A tyrosine sits on a strand near the N-terminus of this target, offering an aromatic ring that a binder could lean on and a hydroxyl that could hydrogen bond. The target is a bacterial clan AA aspartic protease of the AF_0612 family, possibly just one domain of it, and the starting binder was a helical minibinder of 73 residues. All the structures and binding effects below were computed, and none has been tested experimentally.

Target sequence: MGFVYAMTEVTNVAGDGGCYRASFLVDTGAIDTVIPANELDTIGVARKNKRSYELADGSHVSYDAGYALVRIGGEEVAANVIFGENDTEPLLGVTALESAGFVVDPVNRVLKKVVMPLK

Starting binder: SEEARRRFREAMEEIEEILERVRGKSEAEFARAFAELQREARRRFKGVPRREKRELLDALFDRFERALEALRR

Predicted starting complex, target first:
């Protein structure tokens, strides 16, 4: 009942590998967008670097990362995507949302398109 | 496989029921309903080959997308 979702399409930056389409959980507590690694591999997204995260116990975990085109609500942006565990729920992180010009309306549980200031 | 096809038919029947409940609702409510379906499909299609599962999910997505387009016009 308190969750926000968005129908999202993801393609590789070349546009030649098909697309991954799903309803993504909008997670404003997450910086990065996380997509099942097997889905990113299927559409040809290249692993370009790694991202490290600190777990609650102070230890670290590392995931591969790449860049993809992410389409939300008619807006398409290039976003950093994390190769998550296979078959995990896809998450839409705050950087992709802000790049596409959306904010979360938590009361109505929707994304709202806003005009962002230039400076 | 024959079991995967049976599970797909059951999922499609559930999808039609969900689409009736969200008829006239917002795009956000469609996205919420599809997320619930995705989670259920993950559980029901455990062990189904990746390629077959992806094809089934794409068909489900296309069904939802067509319903969403109909609501917009």
């Amino acid at each position: 009942m308190g969750f926000v979702y968005a129908m999202t399409e993801v393609t590789n930056v070349a546009g030649d590998g098909g697309c991954y389409r799903a309803s993504f959980l909008v997670d404003t507590g997450a910086i990065d967008t996380v997509i099942p690694a097997n889905e990113l591999d299927t559409i040809g997204v290249a692993r370009k670097n790694k991202r490290s995260y600190e777990l609650a116990d102070g230890s670290h975990v590392s995931y591969d990362a790449g860049y993809a085109l992410v389409r939300i609500g008619g807006e398409e942006v290039a976003a950093n995507v994390i190769f998550g565990e296979n078959d995990t729920e896809p998450l839409l992180g705050v950087t992709a949302l802000e790049s596409a010009g959306f904010v979360v309306d938590p009361v109505n549980r929707v994304l709202k398109k806003v005009v962002m200031p230039l400076k | 496989s024959e079991e995967a096809r049976r599970r797909f038919r059951e999922a499609m029947e559930e999808i039609e029921e969900i689409l009736e409940r969200v008829r006239g609702k917002s795009e956000a409510e469609f996205a919420r309903a599809f997320a619930e379906l995705q989670r259920e499909a993950r559980r029901r299609f455990k062990g189904v080959p990746r390629r077959e599962k992806r094809e089934l999910l794409d068909a489900l997505f296309d069904r939802f997308e067509r319903a969403l387009e109909a609501l917009r016009r």

Each round made one or more swaps in the baseline, meaning the best design up to that point. The starting binder had no reliably modeled position on the target, so its residues had no known partners.

Round 1 tried D58E in the binder's third helix. The prediction: a worse binder. Glutamate kept the negative charge and extended its reach by a carbon, but the binder still found no settled position, so there were no contacts to explain the drop. The baseline stayed.

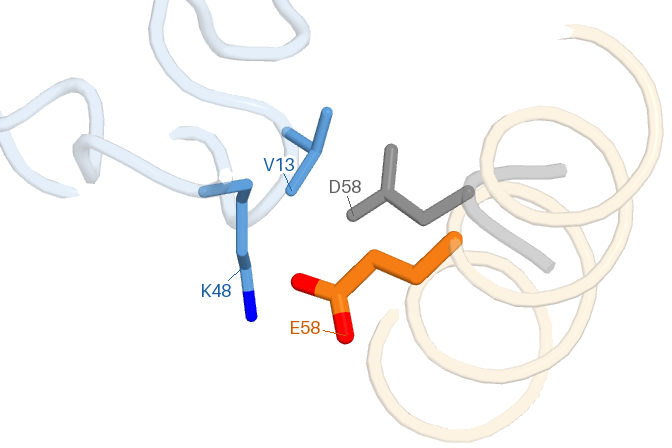
D58E near target V13 and K48, with the old binder laid onto the new pose, the old side chain in gray, the new one in orange and target residues in blue. In every panel, a dashed line is a polar contact in that particular model; the text counts only contacts that most of the models share.

Round 2 combined A31P, A35F and R39M in the second helix. With these in place, predicted binding was weaker than for the baseline. The placement remained uncertain, and the swaps were dropped. Proline within a helix removes a backbone hydrogen bond and may have hurt, but it wasn't tested separately.

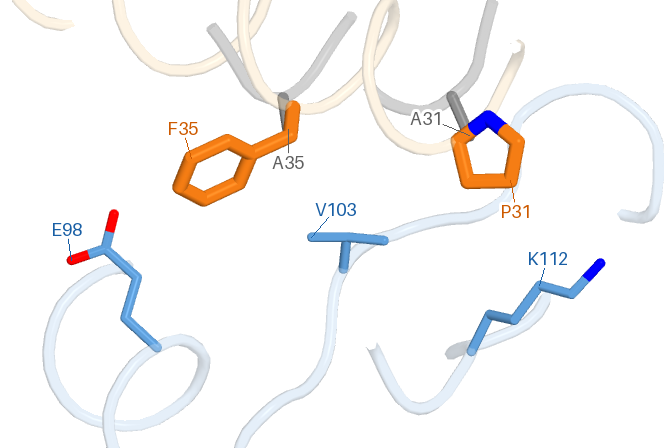
A31P and A35F with target E98, V103 and K112, the old binder laid onto the new pose.

Round 3 made A31F alone, putting an aromatic ring where there had been a methyl group. With it, the binder was predicted to hold the target less firmly. The extra greasy surface produced no dependable interface, and the swap was discarded.

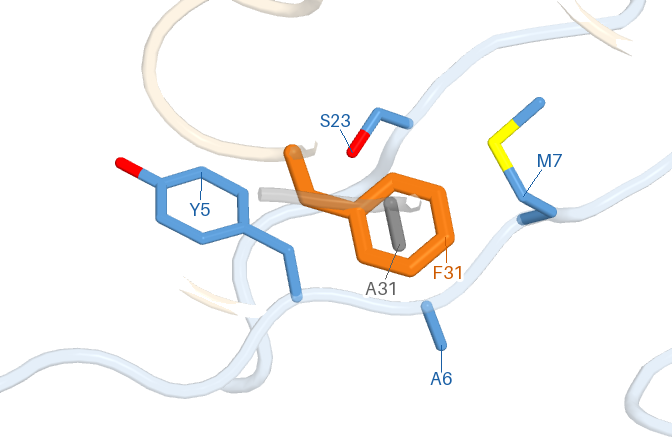
A31F with target Y5, A6, M7 and S23.

Round 4 swapped a ring in the third helix for a long, positive side chain, F61R. The variant looked like a worse binder than the baseline in the prediction. With neither version reliably docked, the cause was unclear, and F61 stayed.

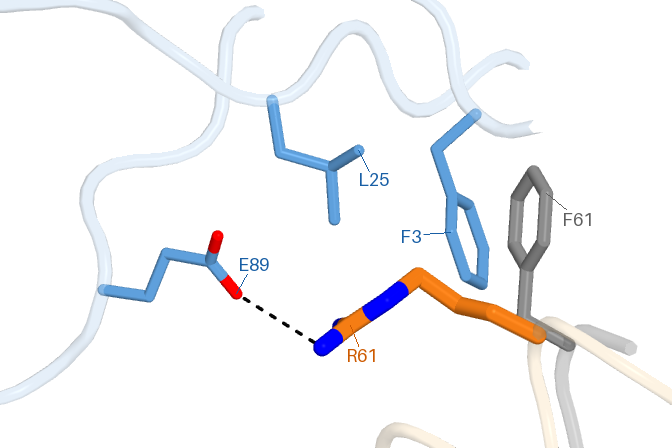
F61R with target F3, L25 and E89, the old binder laid onto the new pose.

Round 5 brought together R42E in the second helix with R50W and F61L in the third. The set was expected to weaken binding. It reversed one charge, removed another and moved aromatic bulk around without settling the binder on a site. No single swap could be blamed, and none was kept.

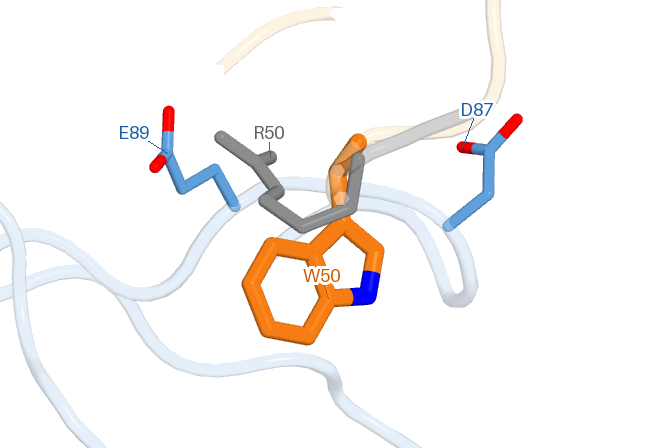
R50W with target D87 and E89, the old binder laid onto the new pose.

Round 6 tried K53Y, replacing a flexible positive side chain in the third helix with a polar aromatic one. The computed result: a worse binder. Again there was no trustworthy interface to interpret, and the starting design remained the baseline.

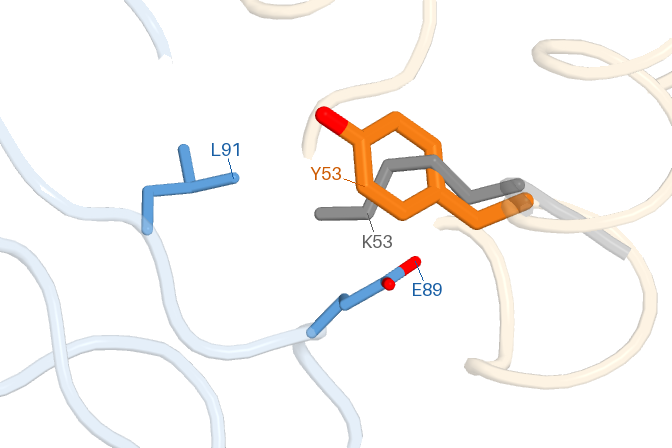
K53Y with target E89 and L91, the old binder laid onto the new pose.

Round 7 combined A31N in the second helix with R50H and F61Y in the third, none of which had a known partner beforehand. With these in place, modeled binding was stronger than for the baseline, and all three were carried forward.

The binder now had a defined position. Its N31 lay against target Y5 and hydrogen bonded to that residue's backbone, while its Y61 rested on the strand residues M7, R21 and A22. Its H50 met a target helix, packing against N38 and E39 and hydrogen bonding to T42. Asparagine's short amide is well suited to an exposed strand backbone, which might explain why it fit where proline and phenylalanine had given no stable pose. Still, the credit belonged to the trio as a whole.

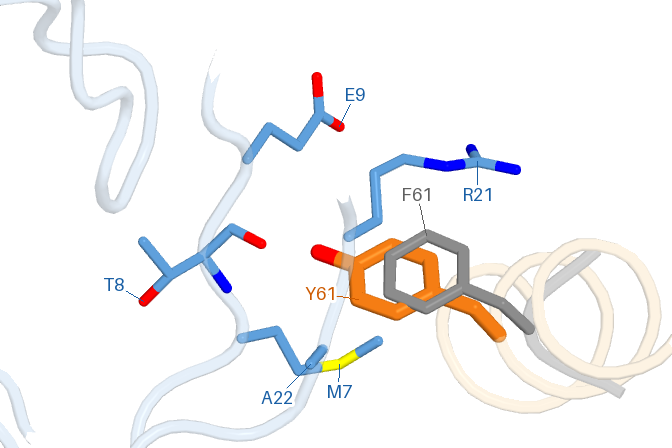
F61Y with target M7, T8, E9, R21 and A22.

Round 8 made three charged binder residues hydrophobic with E27L, R42I and D62L. E27 had only grazed target V110, R42 had hydrogen bonded to Y20, and D62 had formed a salt bridge with R21. With these swaps, the binder held the target far less firmly in the prediction. It lost its defined position, and the set was dropped. Isoleucine and leucine can make neither of those polar links, a plausible cause, although this round couldn't separate their effects.

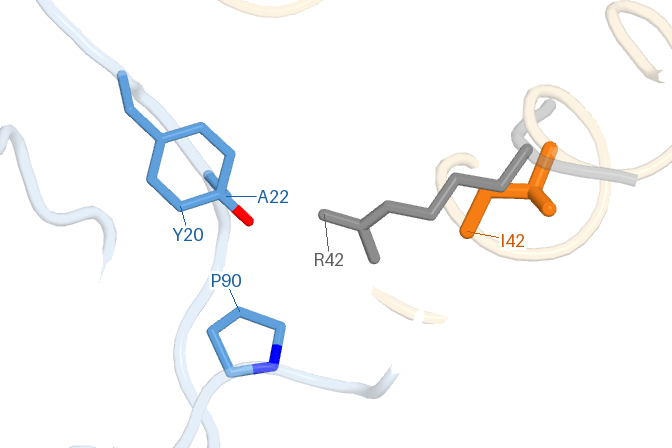
R42I with target Y20, A22 and P90, the variant laid onto the earlier design's pose.

Round 9 changed only R42L, at the arginine that hydrogen bonded to target Y20. The modeled variant looked like a far worse binder than the baseline. This one swap was enough to make the docking uncertain, so R42 stayed. Together with the earlier sets containing glutamate or isoleucine there, it suggested that the position needed arginine's length and positive, hydrogen-bonding tip.

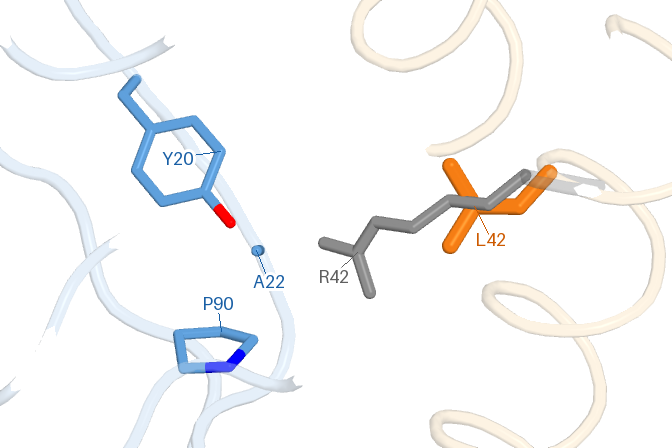
R42L with target Y20, A22 and P90, the variant laid onto the earlier design's pose.

Round 10 tried V22L in the binder's first helix, where valine had no consistent contact with the target. V22L was expected to improve binding greatly, and it joined the baseline. Leucine had no regular target partner either, so contacts didn't account for the gain. It favors helices more than valine does and may have steadied the binder's own fold, but that is an inference.

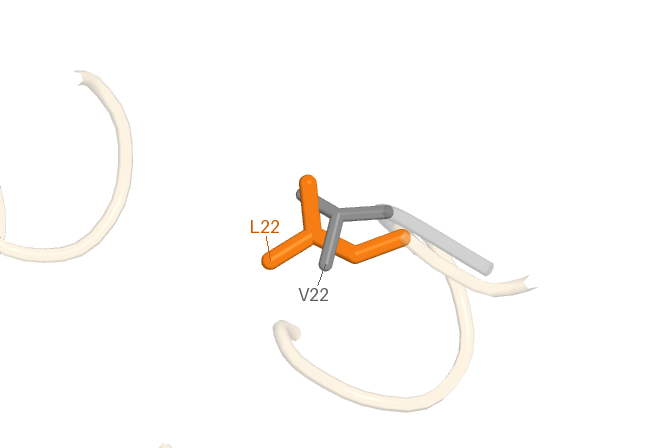
V22L, with no target residue close enough to be drawn.

Round 11 combined A35E, R39Q and D62R. Binder A35 had sat against target Y5, R39 had hydrogen bonded to Y5 and formed a salt bridge with E89, and D62 had paired with R21. The prediction: a far worse binder. No reliable pose survived, and the baseline was unchanged. Each swap had a possible cost: a bigger, charged group against the Y5 ring, no positive partner for E89, and an arginine facing R21. Their shares of the damage were unknown.

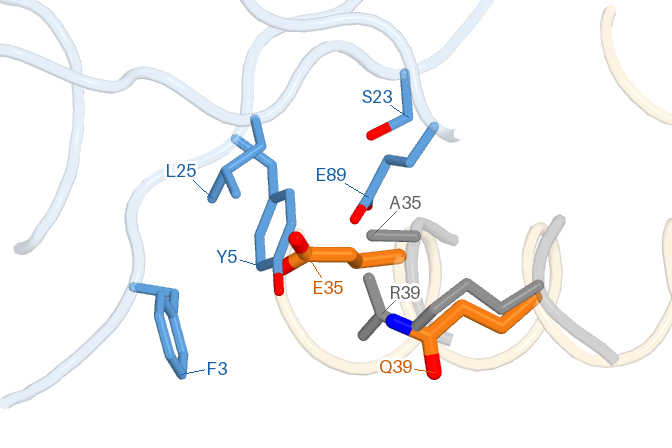
R39Q and A35E with target F3, Y5, S23, L25 and E89, the variant laid onto the earlier design's pose.

Round 12 tried F30L in the second helix, at a residue with no lasting target contact. With F30L in place, computed binding was far weaker than for the baseline, and F30 was retained. Leucine made no lasting contact either, so the interface offered no explanation. The larger ring may have been filling the binder's core and supporting the helix that faced the target.

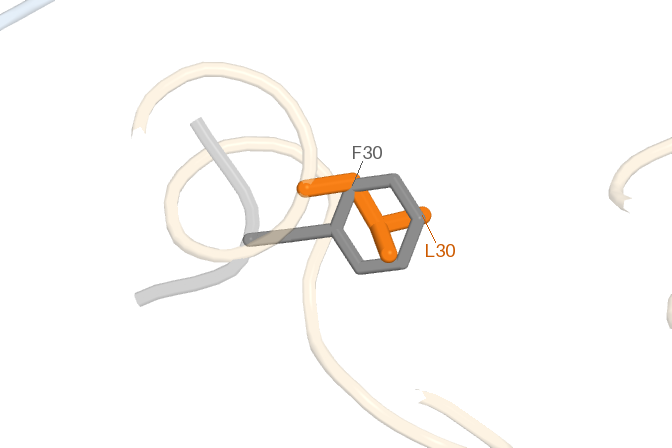
F30L, with no target residue close enough to be drawn.

Round 13 tried D62Q, at the aspartate that formed a salt bridge with target R21. With it, the binder was predicted to hold the target less firmly. Q62 only brushed R21, and although binder Y61 gained a hydrogen bond to the backbone of target T8, that evidently didn't compensate. The likely loss was the negative charge, which the leucine and arginine tried there had also lacked. D62 stayed.

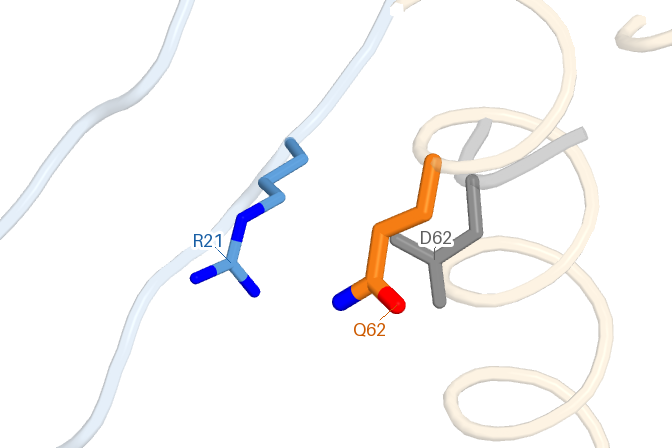
D62Q with target R21.

Round 14 made R54Q in the third helix. The arginine had formed a salt bridge with target E39, hydrogen bonded to the backbone of C19 and packed against T42. In the model, the variant looked like a far worse binder than the baseline. Q54 kept only a faint touch on E39, and binder H50 also lost its packing against that residue. Glutamine is shorter and neutral, so it probably couldn't tie the target's helix and strand region together as arginine had. The swap was dropped.

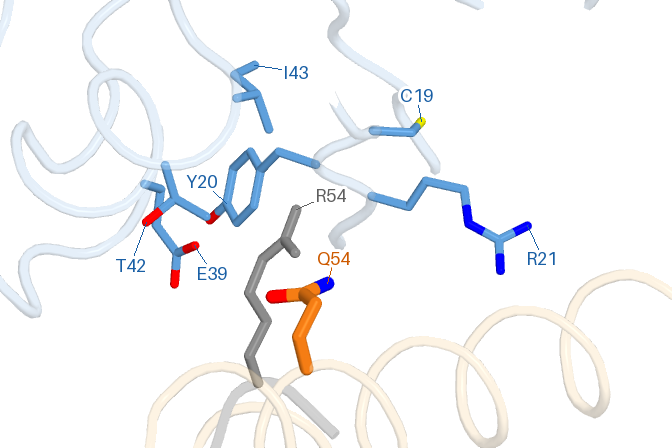
R54Q with target C19, Y20, R21, E39, T42 and I43.

Round 15 tried R32K, where the binder's arginine lay against target Y5. R32K was expected to leave binding about as it was. Lysine packed against the same tyrosine, suggesting that either long, positive side chain could do the job. With no clear gain, the baseline kept R32.

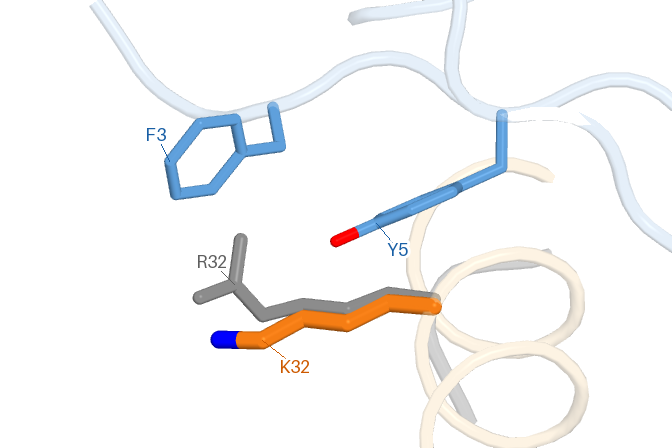
R32K with target F3 and Y5.

Round 16 tried F34M in the second helix, where the ring packed against target M7 and S23. The prediction: a better binder, and the swap was kept. Methionine touched the same residues, but its surroundings shifted. The backbone of binder N31 gained a hydrogen bond to target S23, R42 came against D87 and L68 against M7, while R39 lost its hydrogen bond to Y5. The slimmer, more flexible side chain may have let the helices settle more snugly on the strands.

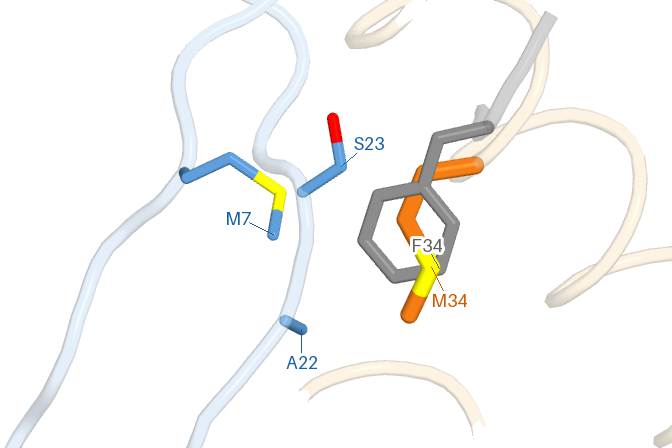
F34M with target M7, A22 and S23.

That variant was the best design overall, carrying V22L, A31N, F34M, R50H and F61Y. It had a confidently modeled interface and was predicted to bind far better than the start.

Final binder: SEEARRRFREAMEEIEEILERLRGKSEAEFNRAMAELQREARRRFKGVPHREKRELLDALYDRFERALEALRR

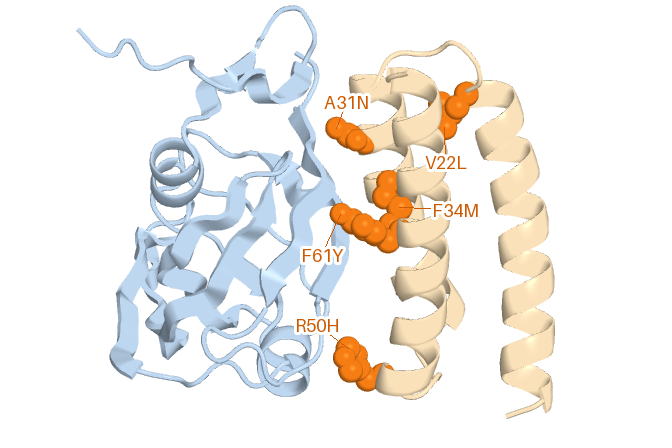
The whole final complex, with the target in pale blue, the binder in pale orange and the side chains that differ from the start as orange spheres.

For this target, the predictions favored two helices laid across the strands bearing Y5, M7 and R21 through S23. Target Y5 was surrounded by the binder's N31, a small A35 and a long side chain at 32, where arginine or lysine served. Target M7 was covered by the binder's M34, Y61 and L68, with methionine preferred over phenylalanine at 34, and binder Q38 hydrogen bonded to the backbone of S23. N31, H50 and Y61 were supported only as a group, while Q38 and L68 were never varied.

Around that patch, the predictions favored matched charges. Binder D58 and D62 paired with target R21, R39 with E89, and R54 with E39, helped by H50 on the same target helix. Arginine was also preferred at binder position 42, which ended up against D87. Single swaps supported R42, R54 and D62 most directly. Binder E65 lay near the like-charged target E9, a possible weak spot that went untested.

The predictions argued against putting a hydrophobic residue at binder position 42, neutralizing 54 or 62, or shrinking F30. They favored leucine at 22, so positions 22 and 30 deserve care even though neither made steady contact with the target.